# Mutational analysis of an antibody Fv against a halobacterial luciferase family protein

The target was a luciferase family protein from Halobacteria, possibly a single domain of it. The site combined charged strand residues with aromatic and aliphatic loop residues. All structures and effects below came from structure prediction, and binding was never measured.

Target sequence: MIRRNSPLVERLIREAGSWPGVTVGDHRFGGTEFLVASREIGHVHGWGMLDVNFLRRLRDVLVDADLTGVHHLLTDSGWTTFMLRTEADYDRARWLLRLSYLYQVSVLQKRADGTEPYAAVDVAAELRKLDPPEAVRAAFERRSAPA

Starting Fv: VH: QVQLVQSGAEVKKPGSSVKVSCKASGGSLYTSVVSWVRQAPGQGLEWMGWIVRIYRSINYAQKFQGRVIITADESSNTAYMELNSLKSEDTAVYYCAKARLLLSGRGAEIDPEDAAIWGQGTMVTVSS VL: DIVLTQTPLSLPVSLGDQASISCRSSQSLVDRYGDNDFHWYLQKPGQSPKLLIYKVSNRASGVPDRFSGSGSGTDFTLKISRVEAEDLGVYFCSQVSSSDTLTFGAGTKLELK

Predicted starting complex, target first:
């Protein structure tokens, strides 16, 4: 299989691949996926179709805030699709993937024994750097079962 | 009620090309994996390649790389396979087969039951 | 590419016999989720292939329970507990690799003695 990534997609892969505990691998149909432990945070295709995995409640808030779109195939899910086409799109693409990463790390840290690369990530501090809208922050920080 | 209907039998001379069509009714090829598989007389099944239009993914078996072109036209819901530089050993029945894409918590997956949808086959005979 | 080797290539039977067909992969088919993307097809004379068993052991819709599949990794088996006339034909194993390639075994012809 020959995969041709845009420069923006290559940049996202390099940056997200540097995050503590992220592994980068092939995703089927020519995509590239991002895992932390065994959890997929998202995957991207070479022309910039970025699918990011969220808890359903968080996905709903993000879509409602017009920060990303519903998934191109599975609209009734926690998955979103964002198109990374231009330089202006890069910050939002990174932001979305980073948000998913931080959420998964927050879950994983509850069981971490302190030896994993993500164990030292200060999720609260990193979330503050993302500066999400209040509705997104509230959905991210909610730990109870859905209402 | 998804059906794949292929174009009719063809007789070709060595060195020429053939283009076989595969029209789907009842289901979109845009969101499907469409494979081309051939079977020479008395022989087994040989995968030639697939196209997944929504992901702009085309993959060919190494044996056919450089001779096969697989395309799809979403407006007519039709896939095509073109095989160039035909030889007598290319005499075979050519099948299209499709599988629907599903999504799970693991991302896009091939629906294994929908992968049973095959066209009727197209006989291509290459003779001098 | 992954190579699938089927044995036997021809399996003569009497109706009512138990039949067993083996397929061996040149490399492990276990994906990162622990699943094997390995399948069995039946092609009856003059027909297109039809899916019989998917993901090792799951019968496709309408497939009788006399068919069962088993195996993991590199070794897979299809069993027919009591062969009927409608079961005659050529059985193919297949796999879909993580590199988005598909291969078939050479086929096993189930035929009357």
């Amino acid at each position: 299989m020959i995969r041709r990534n845009s420069p923006l997609v290559e940049r996202l892969i390099r940056e997200a691949g540097s995050w503590p505990g992220v592994t980068v691998g092939d995703h089927r149909f020519g995509g590239t996926e991002f895992l932390v432990a065994s959890r997929e945070i998202g995957h991207v295709h070479g022309w910039g179709m970025l699918d990011v995995n969220f808890l359903r409640r968080l996905r709903d808030v993000l879509v409602d805030a017009d920060l990303t779109g519903v998934h191109h195939l599975l609209t009734d899910s926690g998955w979103t699709t964002f198109m990374l086409r231009t330089e202006a799109d890069y910050d939002r693409a990174r932001w979305l993937l980073r948000l998913s990463y931080l959420y998964q790390v927050s879950v994983l840290q509850k069981r971490a024994d302190g030896t994993e690369p993500y164990a030292a990530v200060d999720v609260a501090a990193e979330l503050r750097k993302l500066d999400p809208p209040e509705a997104v922050r509230a959905a991210f920080e909610r730990r109870s079962a859905p209402a | 009620q998804v059906q794949l209907v292929q174009s009719g039998a063809e007789v070709k001379k060595p060195g020429s090309s053939v283009k076989v069509s595969c029209k789907a009714s009842g289901g979109s090829l845009y969101t499907s994996v469409v494979s081309w598989v051939r079977q020479a007389p008395g022989q087994g099944l040989e995968w030639m390649g697939w196209i997944v239009r929504i992901y702009r993914s085309i993959n060919y078996a190494q044996k056919f790389q450089g001779r096969v072109i697989i395309t799809a036209d979403e407006s007519s819901n039709t896939a095509y396979m073109e095989l160039n530089s035909l030889k007598s050993e290319d005499t075979a029945v050519y099948y299209c087969a499709k599988a629907r894409l599903l999504l799970s918590g693991r991302g896009a997956e091939i629906d294994p039951e929908d992968a049973a949808i095959w066209g009727q086959g197209t006989m291509v005979t290459v003779s001098s | 590419d992954i190579v699938l080797t089927q044995t036997p290539l021809s399996l003569p039977v009497s109706l009512g016999d138990q039949a067993s067909i083996s397929c061996r992969s040149s490399q492990s088919l276990v994906d990162r989720y622990g699943d094997n993307d390995f399948h069995w097809y039946l092609q009856k004379p003059g027909q297109s292939p039809k899916l019989l068993i998917y993901k090792v052991s799951n019968r496709a819709s309408g497939v009788p329970d006399r068919f069962s599949g088993s195996g993991s990794g590199t070794d897979f088996t299809l069993k027919i507990s009591r062969v009927e006339a409608e079961d005659l034909g050529v059985y193919f194993c297949s796999q879909v690799s993580s590199s988005d390639t598909l291969t078939f075994g050479a086929g096993t012809k189930l035929e009357l003695k």

Numbering is sequential within each chain. Antibody residues are marked VH or VL, and unmarked residues belong to the target. Initially, the VH loops surrounded F29 and reached W47 and H71–L74, while VL formed salt bridges with R28, E33 and E40.

## 1. VH V52K and L103P

This mutant was predicted to be strongly deleterious. VH V52 in CDR-H2 had packed against F29, and VH L103 in CDR-H3 against H71, L73 and L74. A charge beside the aromatic ring or a constrained loop could be responsible, but the mutant could not be placed reliably.

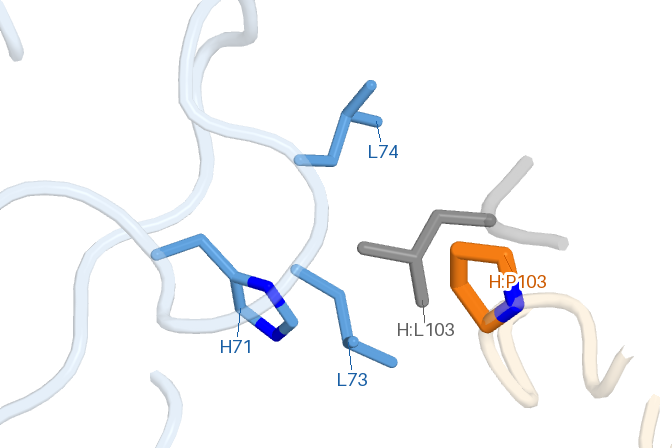
VH L103P, overlaid on the earlier pose near H71, L73 and L74, with the old side chain gray, the new one orange and target residues blue. Each close-up shows one of several predicted models, with close polar atoms joined by dashes; the description keeps to bonds found in a majority of the models.

## 2. VH S104Y and G105L

A large benefit was predicted for this CDR-H3 pair. The original residues only grazed W79, whereas VH Y104 packed against R28 and F29, and VH L105 against L73 and L74. The added nonpolar surface probably outweighed the contacts with these leucines that VH I54 and L103 gave up. The mutant became the current lead.

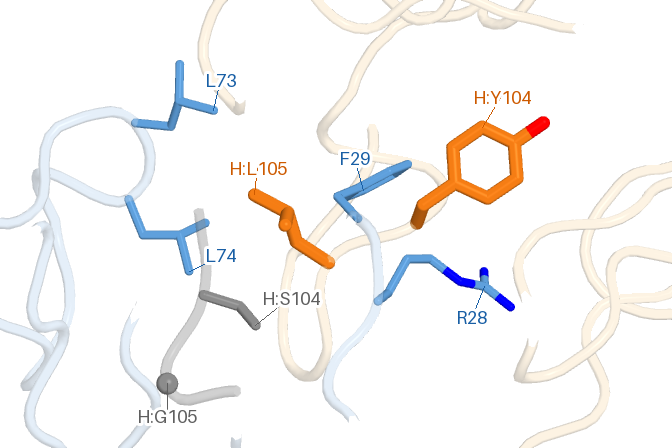
VH S104Y and G105L with R28, F29, L73 and L74, the old binder overlaid on the new pose.

## 3. VH V33D and L101R

These mutations were predicted to be very harmful. VH V33 in CDR-H1 and VH L101 in CDR-H3 had both touched F29. Neither replacement did, although VH R101 still reached L73. Charged groups probably suited this hydrophobic pocket poorly.

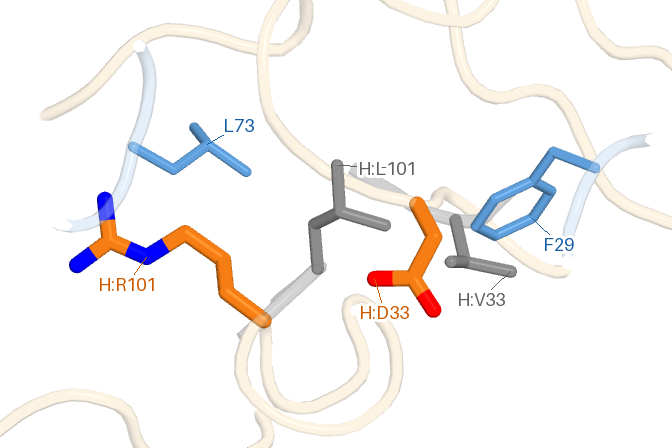
VH L101R and V33D with F29 and L73.

## 4. VH I58T with VL S98Q and L102T

The combination was predicted to be beneficial and replaced the current lead. The old residues were peripheral, and none of the new ones made a stable target contact. Any gain seemed indirect: VH I54 acquired a backbone hydrogen bond to W47 and packing against M49, while VH S57 exchanged packing on F29 for a hydrogen bond to its backbone.

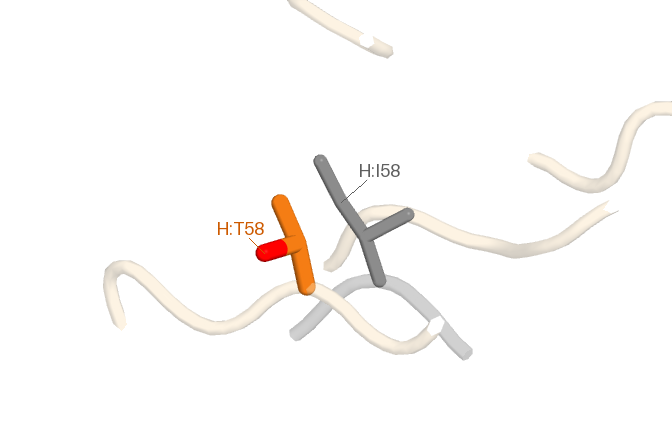
VH I58T, with no target residue close enough to be drawn.

## 5. VH R53P with VL D31N, V96L and T101V

Together, these mutations were predicted to be helpful, and all were carried forward. Only VL L96 in CDR-L3 engaged the target, packing against R28 and F29 where the shorter valine had merely brushed R28. The VL R32–E40 salt bridge and a backbone hydrogen bond from VL S97 to R28 returned, although VH Y104 left R28. The leucine was a plausible contributor, but its effect was not isolated.

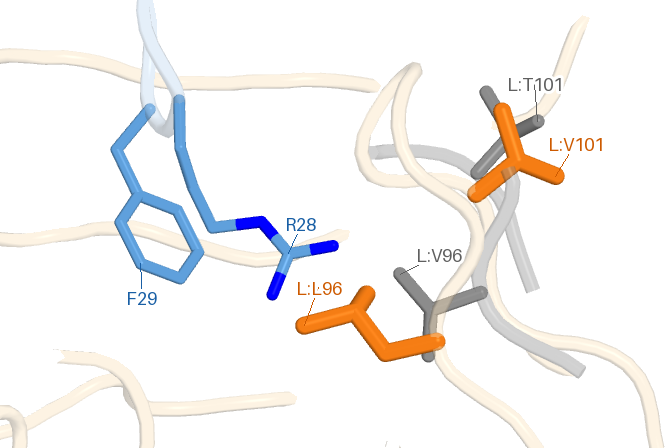
VL V96L and T101V with R28 and F29.

## 6. VL Y33E and D100T

This pair was predicted to be deleterious. VL D100 in CDR-L3 had touched M1, formed a salt bridge with R28 and hydrogen-bonded to the F29 backbone, and threonine kept none of these interactions. VL E33 replaced a glancing tyrosine contact with a probably repulsive charge near E40, which also lost its bridge to VL R32.

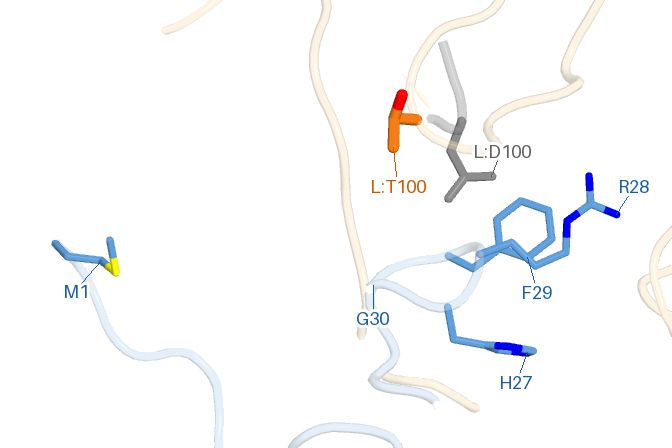
VL D100T with M1, H27, R28, F29 and G30.

## 7. VH Y104Q, L105E and R106Y

The prediction for this triple mutant was strongly deleterious. VH Q104 still touched F29 and gained a backbone hydrogen bond to R28. VH E105 left L73 and L74 for H27 and F29, while VH Y106 took over the leucine patch and hydrogen-bonded to H71. The contacts did not readily explain the decline, though burying polar groups may have been costly.

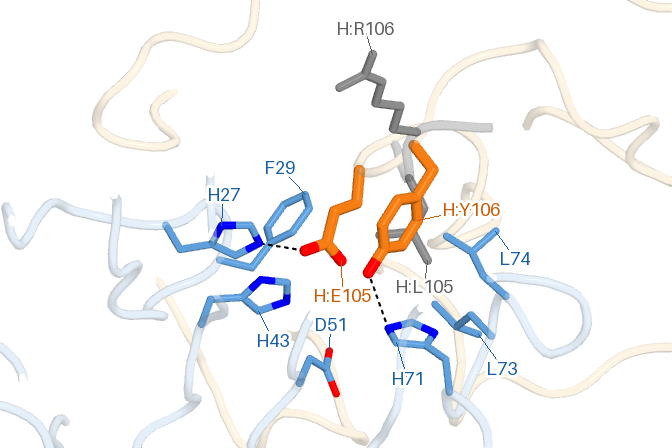
VH L105E and R106Y with H27, F29, H71, L73, L74 and nearby residues.

## 8. VH S57N and A99M with VL L96V and Q98S

These changes were predicted to be harmful. VH N57 preserved the hydrogen bond to the F29 backbone and reached R3, while VH M99 and VL S98 had no lasting target contact. Restoring VL V96 removed packing against R28 and F29, the most evident loss.

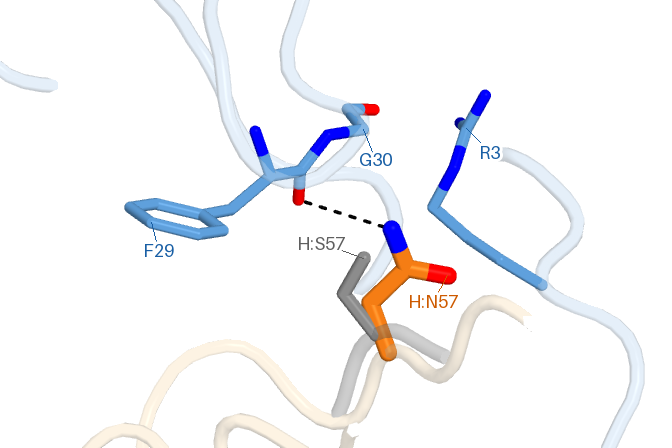
VH S57N with R3, F29 and G30.

## 9. VH S57T and VL D100N

Both substitutions were conservative, yet together they were predicted to be highly deleterious. VH T57 packed against R3 and F29 but lost the serine's hydrogen bond. VL N100 kept its bond to the F29 backbone but lost the M1 contact and, being uncharged, the R28 salt bridge. Either missing polar interaction could have mattered.

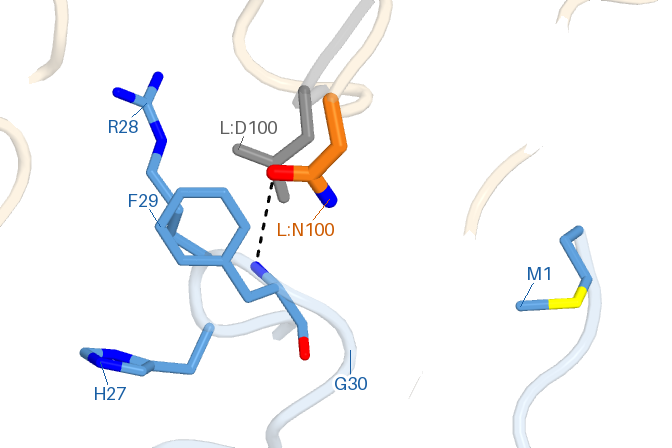
VL D100N with M1, H27, R28, F29 and G30.

## 10. VH V52P and S57N with VL L96V

A strongly harmful effect was predicted. VH P52 and N57 both touched F29, but the hydrogen bonds from VH S57 to F29 and VH I54 to W47 disappeared. VH V33 and VL V96 also lost their hold on F29. Since the other two mutations had accompanied a smaller decline in mutant 8, proline may have distorted CDR-H2.

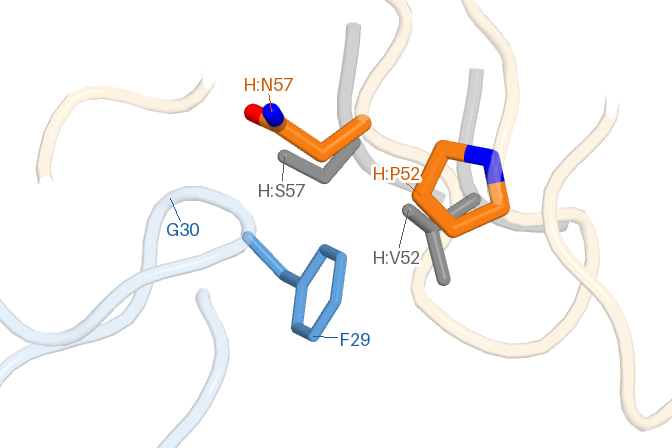
VH S57N and V52P with F29 and G30.

## 11. VH W50I and L105W with VL D100E

This mutant was predicted to be markedly deleterious. VH I50 in CDR-H2 retained F29 but lost M1. The bulky VH W105 left L73, lying against H43, H71, L74 and W79. VL E100 lost the R28 salt bridge despite keeping its charge, suggesting that side-chain length also mattered.

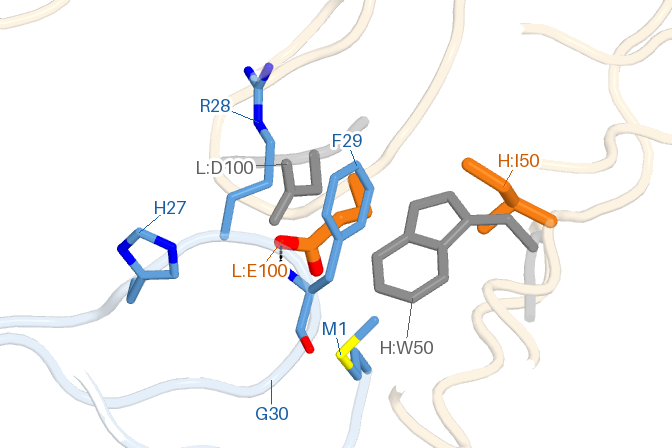
VL D100E and VH W50I with M1, H27, R28, F29 and G30.

## 12. VH R56K and N59L

These CDR-H2 mutations were predicted to be neutral and were not retained. VH K56 packed against W47 as arginine had, without the close approach to the like-charged R85. VH L59 turned a marginal M1 contact into packing, but no net advantage emerged.

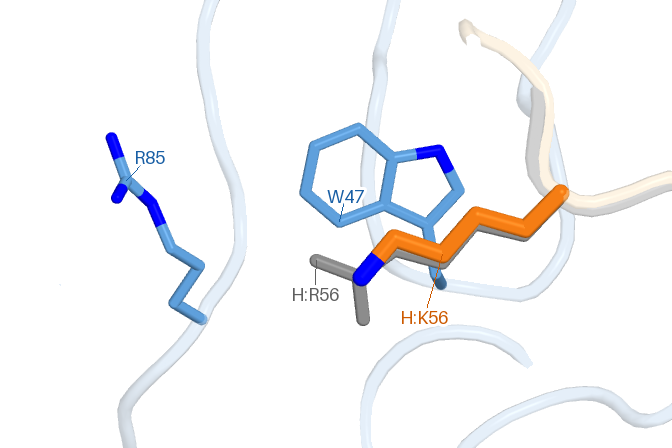
VH R56K with W47 and R85.

## 13. VH L101I with VL R32H, L96S and S97I

The set was predicted to be harmful. VL H32 in CDR-L1, shorter and mostly uncharged, lost the salt bridges with E33 and E40. VH I101 kept L73 but not F29, and both CDR-L3 replacements disengaged from the target. VL D100 also lost its bridge to R28, so the decline probably had several sources.

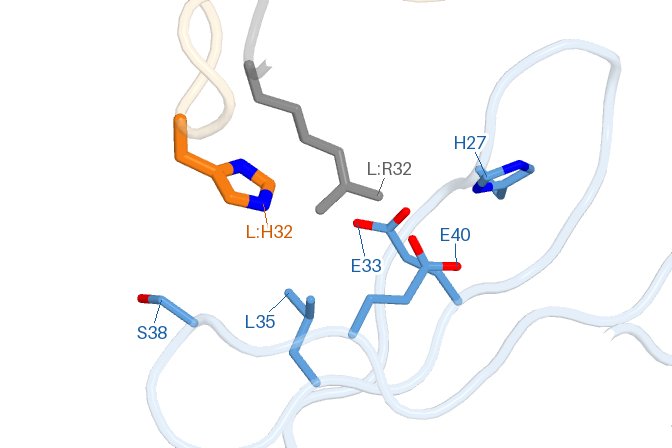
VL R32H with H27, E33, L35, S38 and E40.

## 14. VH Y30F and L102Y with VL D37W and D100E

This combination was predicted to be severely deleterious. VH F30 lost a faint W47 contact, while VH Y102 kept its packing on L73 and added a hydrogen bond to that residue's backbone. VL W37 and E100 both touched R28, but neither preserved its salt bridge, probably leaving the arginine's charge poorly compensated.

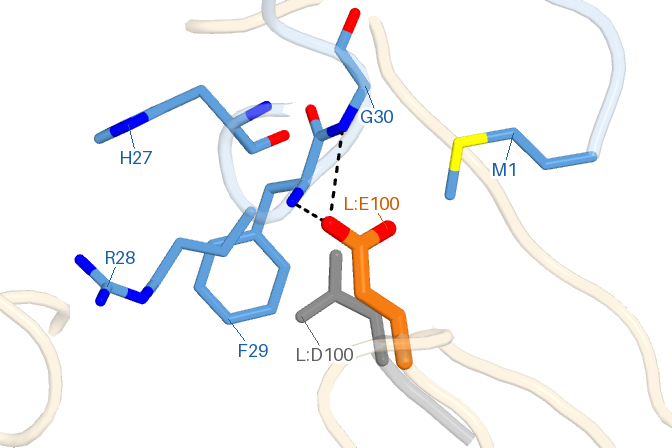
VL D100E with M1, H27, R28, F29 and G30.

## 15. VH W50V and Y55L

Replacing these CDR-H2 aromatics was predicted to be very harmful. VH V50 no longer reached M1 or F29. VH L55 retained F29 and H45 and gained a backbone hydrogen bond to W47, but lost M49 and both packing and hydrogen bonding with H72. Smaller side chains apparently left the site underfilled.

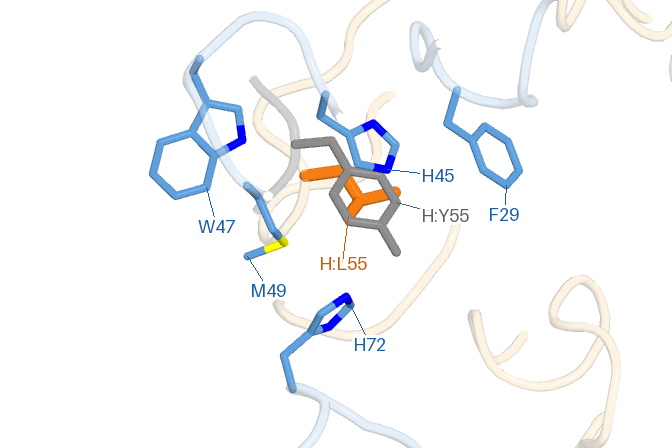
VH Y55L with F29, H45, W47, M49 and H72.

## 16. VH W50Q with VL Q98L and D100N

The predicted effect was strongly deleterious. VH Q50 and VL N100 lost all stable target contacts, and VH I54 released W47 and M49. New packing of VL L98 against F29 apparently could not compensate.

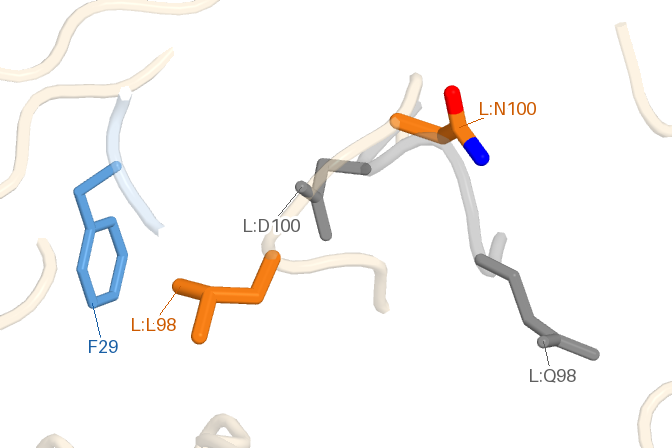
VL D100N and Q98L with F29, the old binder overlaid on the new pose.

## Final design and target preferences

Mutant 5 was the best design, with a confidently modelled interface and a large predicted improvement over the start. It combined VH R53P, I58T, S104Y and G105L with VL D31N, V96L, S98Q, T101V and L102T.

Final Fv: VH: QVQLVQSGAEVKKPGSSVKVSCKASGGSLYTSVVSWVRQAPGQGLEWMGWIVPIYRSTNYAQKFQGRVIITADESSNTAYMELNSLKSEDTAVYYCAKARLLLYLRGAEIDPEDAAIWGQGTMVTVSS VL: DIVLTQTPLSLPVSLGDQASISCRSSQSLVNRYGDNDFHWYLQKPGQSPKLLIYKVSNRASGVPDRFSGSGSGTDFTLKISRVEAEDLGVYFCSQLSQSDVTTFGAGTKLELK

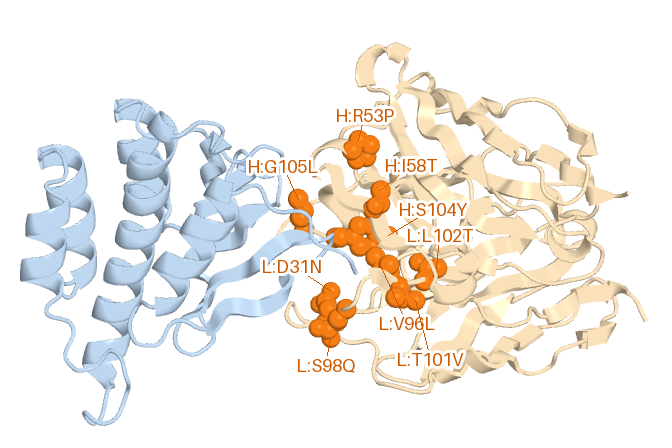
The final complex, with the target pale blue, the binder pale orange and side chains differing from the start as orange spheres.

The predictions favored enclosing F29 with aromatic VH W50, Y55 and Y104 and aliphatic VH V33, V52, L101 and VL L96. They also favored leucine at VH 105 against L73 and L74, and hydrogen bonds from VH Y55 to H72 and from VH S57 and VL D100 to the F29 backbone. The preferred charge pairing placed aspartates at VL 37 and 100 beside R28, and arginine at VL 32 beside E33 and E40.

Because mutations were always combined, these preferences were inferred rather than isolated. The predictions argued against charges in the F29 pocket, smaller residues at VH 50 and 55, prolines at VH 52 and 103, an acid near E40, and replacing VL D100, even with asparagine or glutamate.